A binder for this bacterial transcriptional regulator faces a mixed chemical problem: the site combines a strand whose backbone needs hydrogen-bond partners, nonpolar surfaces to cover, and a rim of both positive and negative charges. Every complex here is a model, and every binding outcome a prediction drawn from it.

The target sequence: MARLQEVAARGWAINYGESSIDEVGVASPAYDHRGDIVAAVLIPAPRFRVSPETLQGLGESCKAAARKVTARLGGTVPVTS

The starting minibinder, 91 residues long: SRLDELVAEAFAELRAAFRRDPPLRERVSDMPVGFGLALRDGGLRRYRARELLGDPAAPPPEPDRRVYRRYAPFFRAFFRDFRALADALRQ

Predicted complex (target, then binder):
């Protein structure tokens, strides 16, 4: 629950691959006009070569791109406070 | 196609984002990161990260299909988490 609240607030998620400890990914969802999540922008990276600062930047980039995809689909990103 | 249109939109914005963040752009330029856009119902385009260093106005290059398997576990996990997020936000 706390993890989902953090993702909702910042707009992107981190995931460490289920089948590989050497990989990490960041992603941000895109929404259609009904508010459904229908796509994701993803950047996988080598886990032990990326700093937390770099992951933050990659996540923000995914978010920006996913927001553009959402707009193209006629959707809106749910607002959180 | 619809996927190609969405990819072009995302790709242009990622290139713009890296141009606005030179330290991030530099770090991406010399590590083997990737980029993907996936639809929940299928369809996936993948690129090498260095393709993100180009002009935001230039068209996306051909996708790199060789990294397909590395991305599938990440997409499954992310869509699971995003669905849980969507459900939580509706309450």
């Amino acid at each position: 629950m706390a993890r989902l609240q953090e993702v909702a607030a910042r707009g992107w998620a981190i995931n460490y691959g289920e089948s590989s400890i050497d990989e990490v990914g960041v992603a941000s969802p895109a929404y259609d006009h009904r508010g459904d999540i229908v796509a994701a922008v993803l950047i996988p990276a080598p886990r032990f070569r990326v700093s937390p600062e770099t992951l933050q930047g990659l996540g923000e980039s995914c978010k920006a791109a996913a927001r553009k995809v959402t707009a193209r689909l006629g959707g809106t990103v749910p607002v959180t406070s | 196609s619809r996927l190609d249109e969405l990819v072009a939109e995302a790709f242009a914005e990622l290139r713009a984002a890296f141009r606005r963040d030179p330290p991030l752009r530099e770090r991406v330029s010399d590590m083997p990161v990737g980029f993907g856009l996936a639809l929940r119902d299928g369809g996936l385009r993948r690129y090498r990260a260095r393709e993100l260093l180009g002009d935001p106005a230039a068209p996306p290059p051909e996708p790199d299909r060789r990294v397909y398997r590395r991305y599938a576990p990440f997409f499954r996990a992310f869509f699971r988490d995003f669905r849980a997020l969507a459900d939580a936000l509706r309450q």

The binder pairs its first strand with the target's, while helices rest on either side. Each round mutates the incumbent, the best design so far. Mutated residues are always the binder's, and the partners they touch are the target's.

We begin with aspartate in place of Gly34, a strand residue whose backbone hydrogen-bonds to target Pro44. Predicted affinity holds steady, and the starting design stays. Aspartate rests against Pro44 without that bond, so packing may offset the loss.

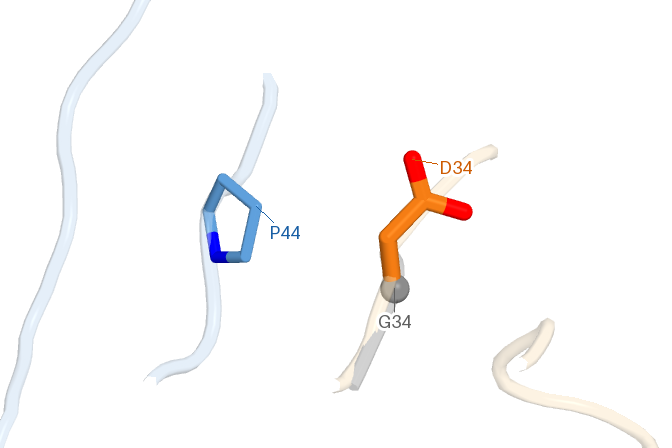
Aspartate replaces Gly34 near Pro44, with the old side chain gray, the new one orange and target residues blue. These views use one predicted model apiece and draw its polar contacts as dashes; some don't hold up in repeat predictions, and the text doesn't count them.

Round two puts valine in place of Ala77, which grazes target Asn15 and Glu18 from the fourth helix. The mutation is predicted to be harmless, but is not kept. Valine only brushes Arg3 and Asn15, apparently burying little more surface.

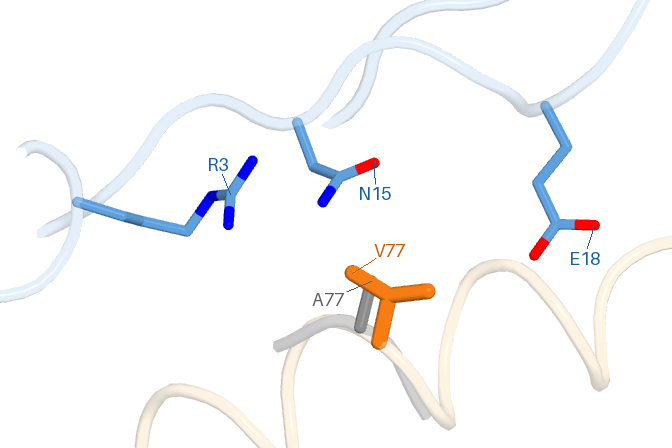
Valine replaces Ala77 near target Arg3, Asn15 and Glu18.

Next comes lysine in place of Glu5, the first helix's salt-bridge partner for target Arg72. The modelled interface fares about the same, and the incumbent stands. Lysine lies against Arg72 despite their like charges, suggesting that this bridge contributes little.

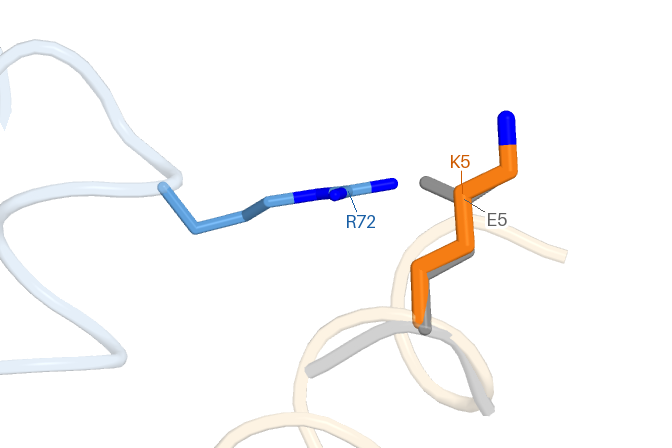
Lysine replaces Glu5 beside target Arg72.

Round four combines glutamate in place of Ser29, leucine in place of Met31, phenylalanine in place of Tyr71 and arginine in place of Ala88. Met31 touches target Val50 and Tyr71 touches Pro44; the others lack steady partners. Predicted affinity increases, giving a new incumbent. Leu31 adds Arg49, Phe71 adds Leu42, Arg88 skims Leu4, and Glu29 stays free. Broader nonpolar packing may explain the gain, though no single mutation can claim it.

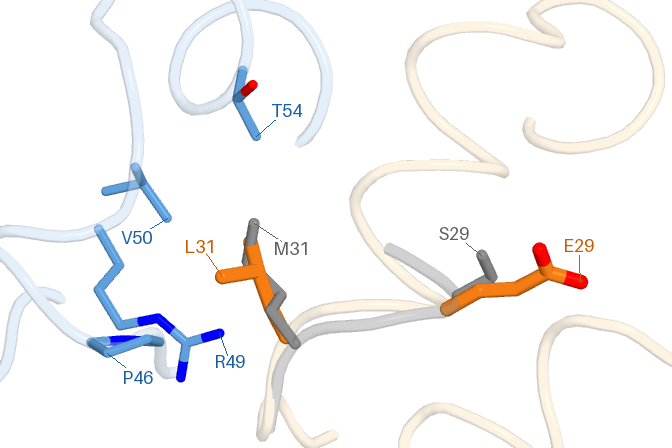
Leucine replaces Met31 and glutamate replaces Ser29, shown with target Pro46, Arg49, Val50 and Thr54.

Now take glutamate in place of Arg27, tryptophan in place of Phe35 and arginine in place of Ala77. Phe35 sits on target Val41, while Arg27 grazes Thr54 and Ala77 grazes Asn15 and Glu18. The modelled interface deteriorates sharply. Glu27 hydrogen-bonds to Thr54 and Arg77 bridges to Glu18, but Trp35 leaves Val41, and the binder's neighboring loop releases Ala45. The larger ring may fit poorly between the chains.

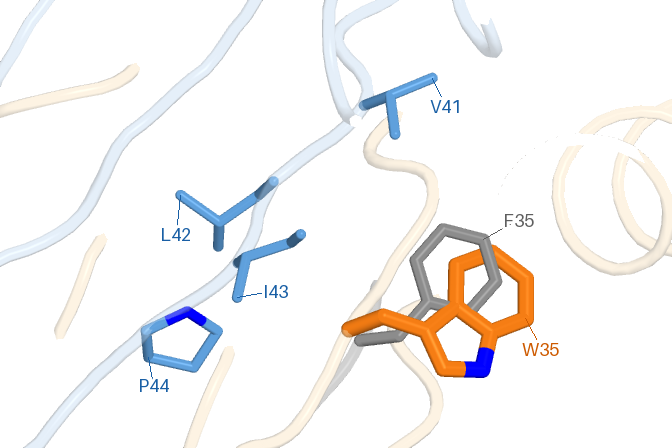
Tryptophan replaces Phe35 near target Val41, Leu42, Ile43 and Pro44.

Round six tries methionine in place of Tyr47, on the second strand, with no lasting target contact. This is predicted to be harmful. Methionine makes no contact either, yet packing shifts elsewhere and binder Asp30 loses its hydrogen bond to target Arg49. Perhaps tyrosine supports the binder's fold.

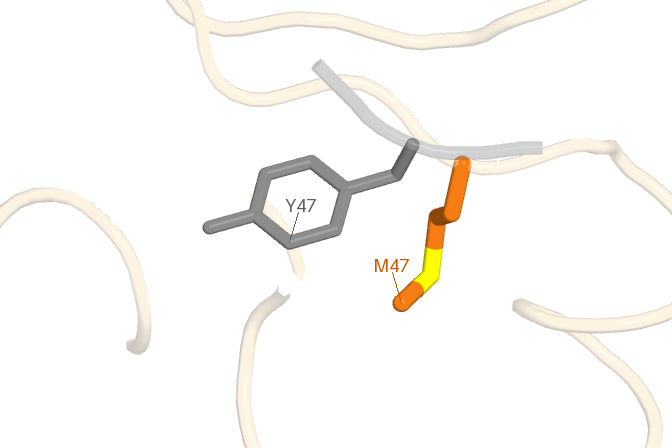
Methionine replaces Tyr47, with no target residue close enough to draw.

What about glutamate in place of Asp81, which forms a salt bridge with target Arg3? Predicted affinity is essentially unchanged, and the incumbent remains. The longer acid loses the bridge and brushes several nearby residues, while binder Arg88 settles on Leu4, possibly compensating.

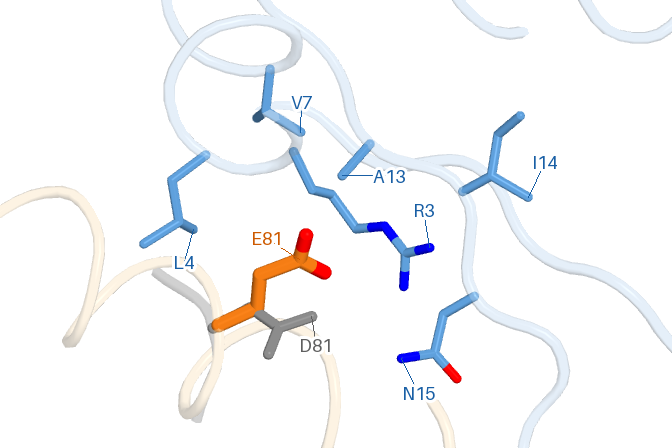
Glutamate replaces Asp81 among target Arg3, Leu4, Val7, Ala13, Ile14 and Asn15.

Round eight brings methionine in place of Leu31, asparagine in place of Gly34 and tyrosine in place of Phe71. The outgoing residues meet, respectively, target Arg49 and Val50, Pro44, and Leu42 and Pro44. The modelled interface deteriorates. Met31 trades Val50 for Pro46, Asn34 keeps the backbone bond, and Tyr71 gives up Leu42 while hydrogen-bonding to Glu23. That polar gain may not repay the lost packing.

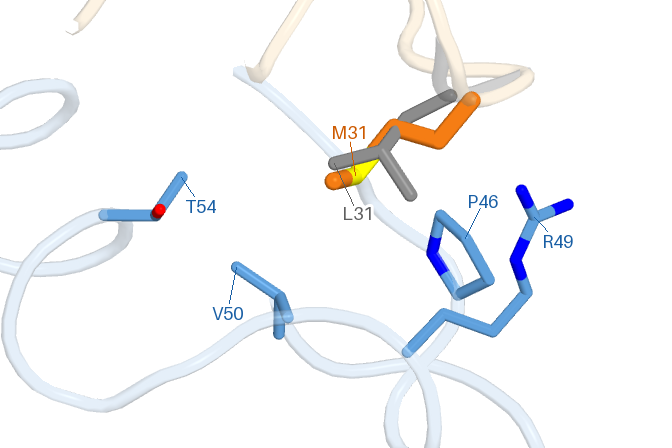
Methionine replaces Leu31 near target Pro46, Arg49, Val50 and Thr54.

Then we have aspartate in place of Gly34, valine in place of Phe75 and glutamate in place of Asp81. Gly34 bonds to target Pro44, Phe75 scarcely reaches Leu42, and Asp81 pairs with Arg3. The modelled interface improves, and this becomes the incumbent. Those interactions persist, and the fourth helix picks up Ala8 and Met1. Both acids were neutral alone, so the smaller Val75 may help seat the helix, but it is never tested separately.

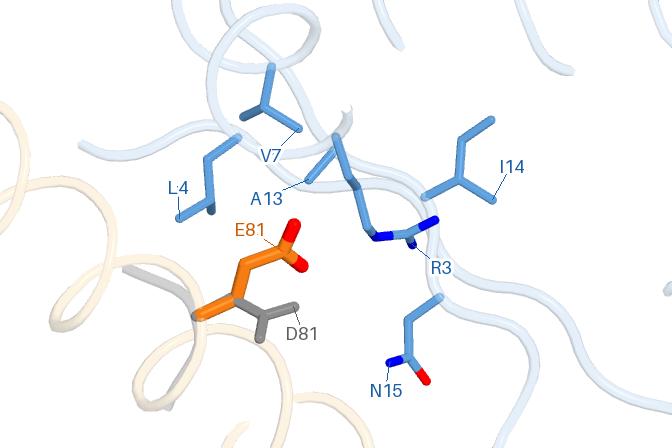
Glutamate replaces Asp81, shown with target Arg3, Leu4, Val7, Ala13, Ile14 and Asn15.

Round ten places isoleucine in place of Asp34, whose backbone bonds to target Pro44. Predicted affinity decreases. Isoleucine loses the bond and only skims Leu42, Ile43 and Pro44. Aspartate lacked that bond in round one without penalty, so the branched side chain's fit may also matter.

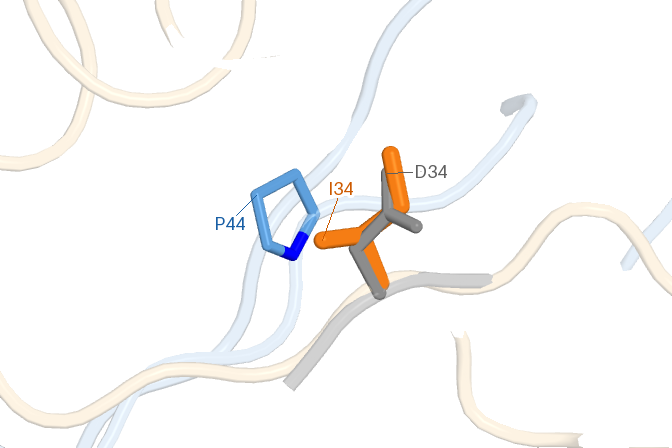
Isoleucine replaces Asp34 beside target Pro44.

Consider aspartate in place of Leu6, glutamate in place of Pro32, tyrosine in place of Ala38 and tyrosine in place of Phe71. Leu6 covers target Val69, Arg72 and Leu73; Pro32 meets Pro46; Ala38 bonds to Ala40's backbone; Phe71 covers Leu42 and Pro44. The set is predicted to be very harmful. Asp6 retains only Arg72, through a salt bridge, and Glu32 loses contact. Tyr38 reaches Leu42 as Tyr71 leaves it. Putting charges on nonpolar patches is a likely cost.

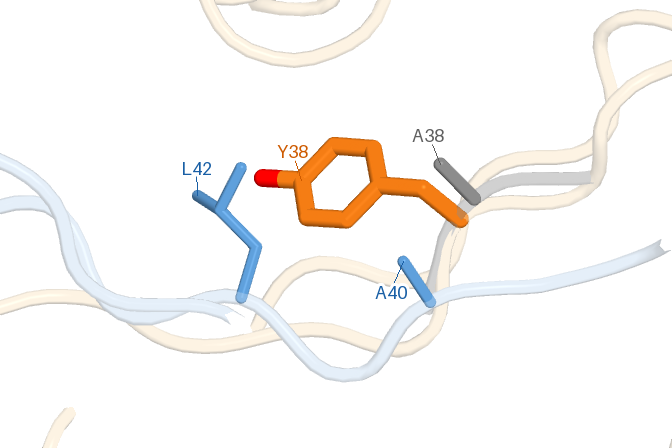
Tyrosine replaces Ala38 near target Ala40 and Leu42.

Round twelve uses methionine in place of Leu31, arginine in place of Ala38, phenylalanine in place of Leu39 and aspartate in place of Glu81. Leu31 touches target Arg49, Ala38 pairs with Ala40, Leu39 grazes Val38 and Ala39, and Glu81 bridges to Arg3. Predicted affinity decreases. Yet the pairing and bridge survive, Met31 adds Pro46 and Val50, and Phe39 rests on Ala39. The contacts leave this result unexplained.

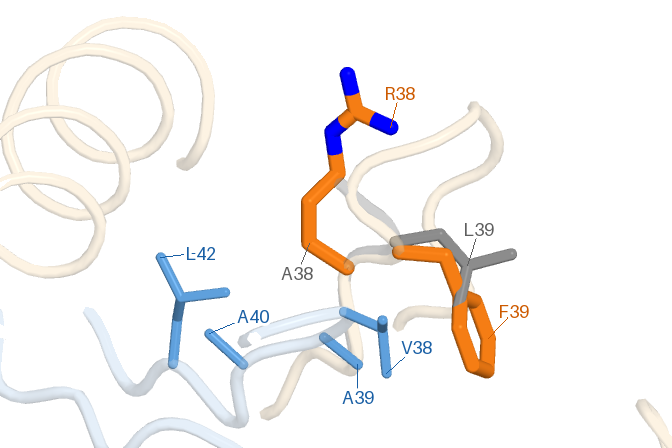
Arginine replaces Ala38 and phenylalanine replaces Leu39 near target Val38, Ala39, Ala40 and Leu42.

We turn to alanine in place of Val7, arginine in place of Ala16 and glutamate in place of Ala86. Only Ala86 touches the target, lightly, at Ile37. Together they are predicted to be harmless, leaving the incumbent unchanged. Ala7 stays free, and Glu86 hydrogen-bonds to Ile37's backbone. That may balance the like charges now paired: Glu86 near target Asp36, and Arg16 near target Lys68.

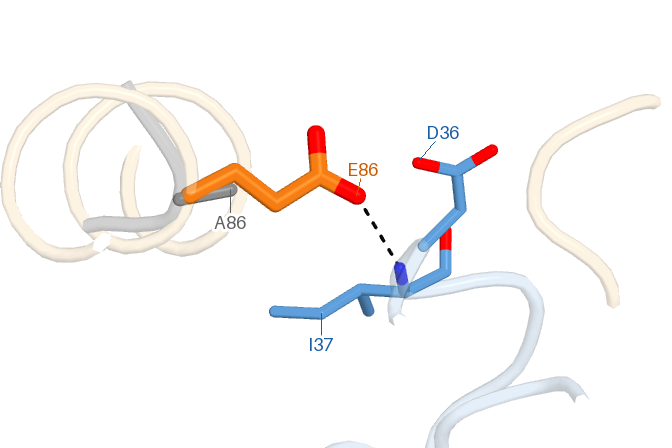
Glutamate replaces Ala86 beside target Asp36 and Ile37.

Round fourteen has tyrosine in place of Leu24, glutamine in place of Val33 and asparagine in place of Arg88. Leu24 lies across target Thr54, Gly57 and Leu58, Val33 on Ala45, and Arg88 on Met1 and Leu4. Predicted affinity decreases steeply. Tyr24 keeps only Thr54, Asn88 only Met1, and Gln33 nothing. Flanking loop contacts vanish too, suggesting that compact nonpolar residues hold this region down.

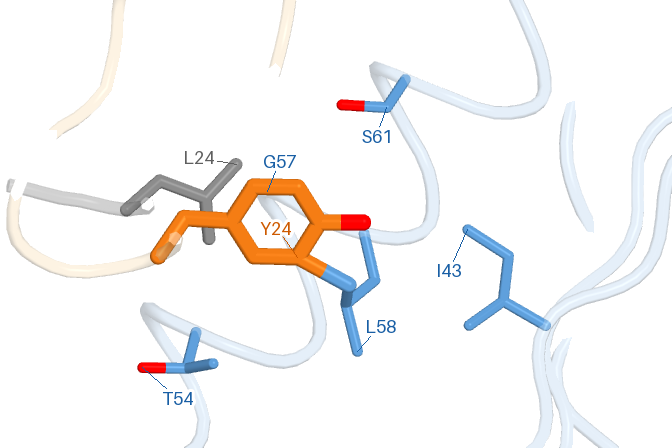
Tyrosine replaces Leu24 near target Ile43, Thr54, Gly57, Leu58 and Ser61.

Next are arginine in place of Phe18, glutamine in place of Leu31, alanine in place of Phe35 and proline in place of Phe82. The first three touch target Leu58, Arg49 and, faintly, Leu42 and Ile43. Phe82 nestles among Ala13, Ala27, Ser28, Pro29, Ile37 and Ala40. The modelled interface deteriorates drastically, and no reliable binding arrangement emerges. Removing so much nonpolar surface while putting proline in a helix could disrupt both docking and folding.

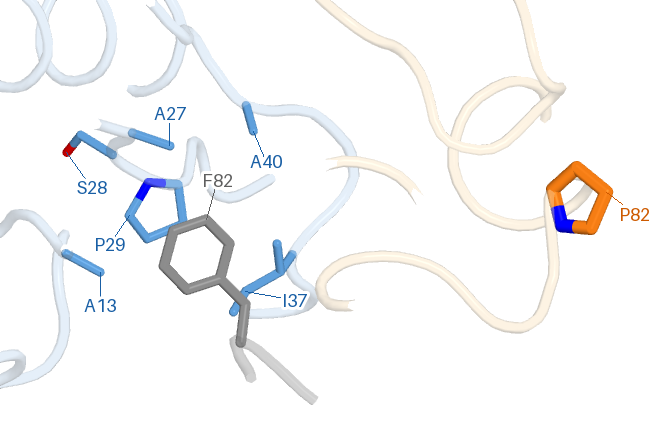
Proline replaces Phe82, overlaid on the earlier design's pose with target Ala13, Ala27, Ser28, Pro29, Ile37 and Ala40.

Round sixteen tests tyrosine in place of Arg46, a second-strand residue without a steady target partner. The mutation is predicted to be helpful and joins the incumbent. Tyrosine also stays clear of the target, though binder Asp34 now packs against Pro44. The benefit may be indirect, since tyrosine suits strands.

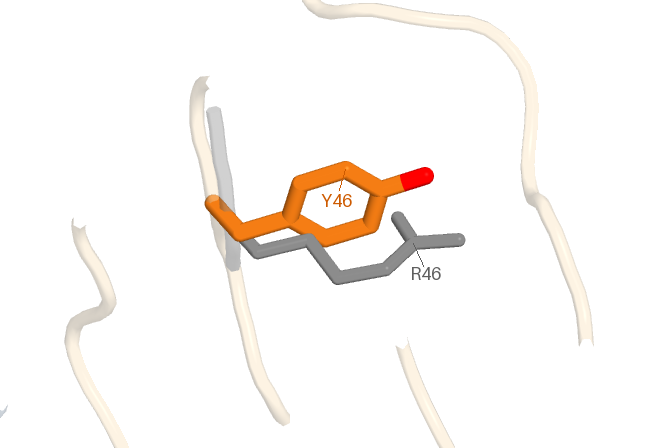
Tyrosine replaces Arg46, with no target residue near enough to show.

Round seventeen introduces leucine in place of Glu13, histidine in place of Arg27 and methionine in place of Ala38. Glu13 lies against target Ala64, Ala65 and Lys68, Arg27 brushes Thr54, and Ala38 pairs with Ala40. Predicted affinity decreases greatly. Leu13 loses Ala64, His27 hydrogen-bonds to Thr54, and Met38 reaches Leu42. Binder Ala17 and Leu24 also lose contacts with the target's helix, which may outweigh those gains.

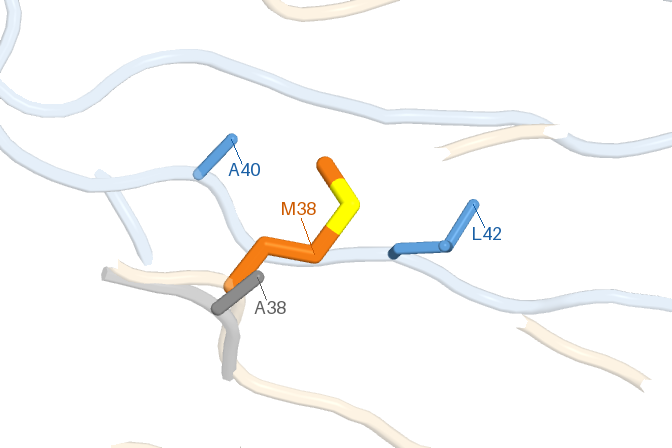
Methionine replaces Ala38 near target Ala40 and Leu42.

The best design comes from round sixteen, with predicted affinity far above the start and a confidently modelled interface. It carries Glu29, Leu31, Asp34, Tyr46, Phe71, Val75, Glu81 and Arg88.

Its sequence: SRLDELVAEAFAELRAAFRRDPPLRERVEDLPVDFGLALRDGGLRYYRARELLGDPAAPPPEPDRRVYRRFAPFVRAFFREFRALADRLRQ

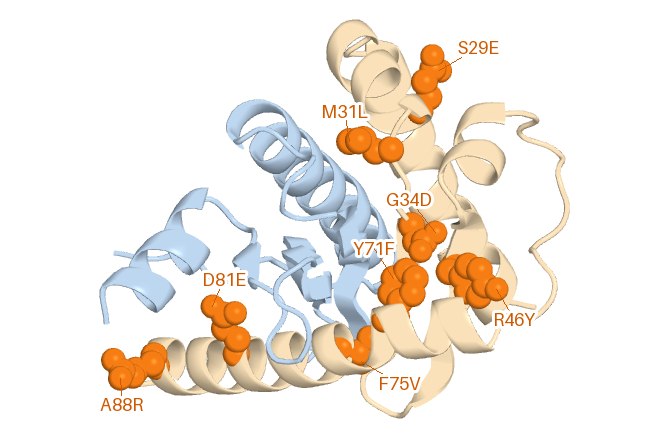
The final complex shows the target in pale blue, the binder in pale orange and the changed side chains as orange spheres.

So what does this target want? The predictions favor strand pairing, with binder positions 34, 36, 38 and 40 bonding to the backbone of target Pro44, Leu42, Ala40 and Val38. Glycine or aspartate suits 34, and alanine looks safest at 38, though larger residues there were only tried alongside other mutations.

On one side, the models favor binder phenylalanines at 71, 74, 78 and 82 covering the target's sheet. On the other, nonpolar Leu6, Leu14, Phe18 and Leu24 meet its helix, while Leu31, Pro32, Val33 and Phe35 follow the neighboring strand and loop. Behind the interface, tyrosines at 46 and 47 are favored.

Rim charges, as at binder positions 5 and 86, appear negotiable. The predictions argue against trading nonpolar packing for polar contacts, crowding the pairing strand, or putting proline into the fourth helix.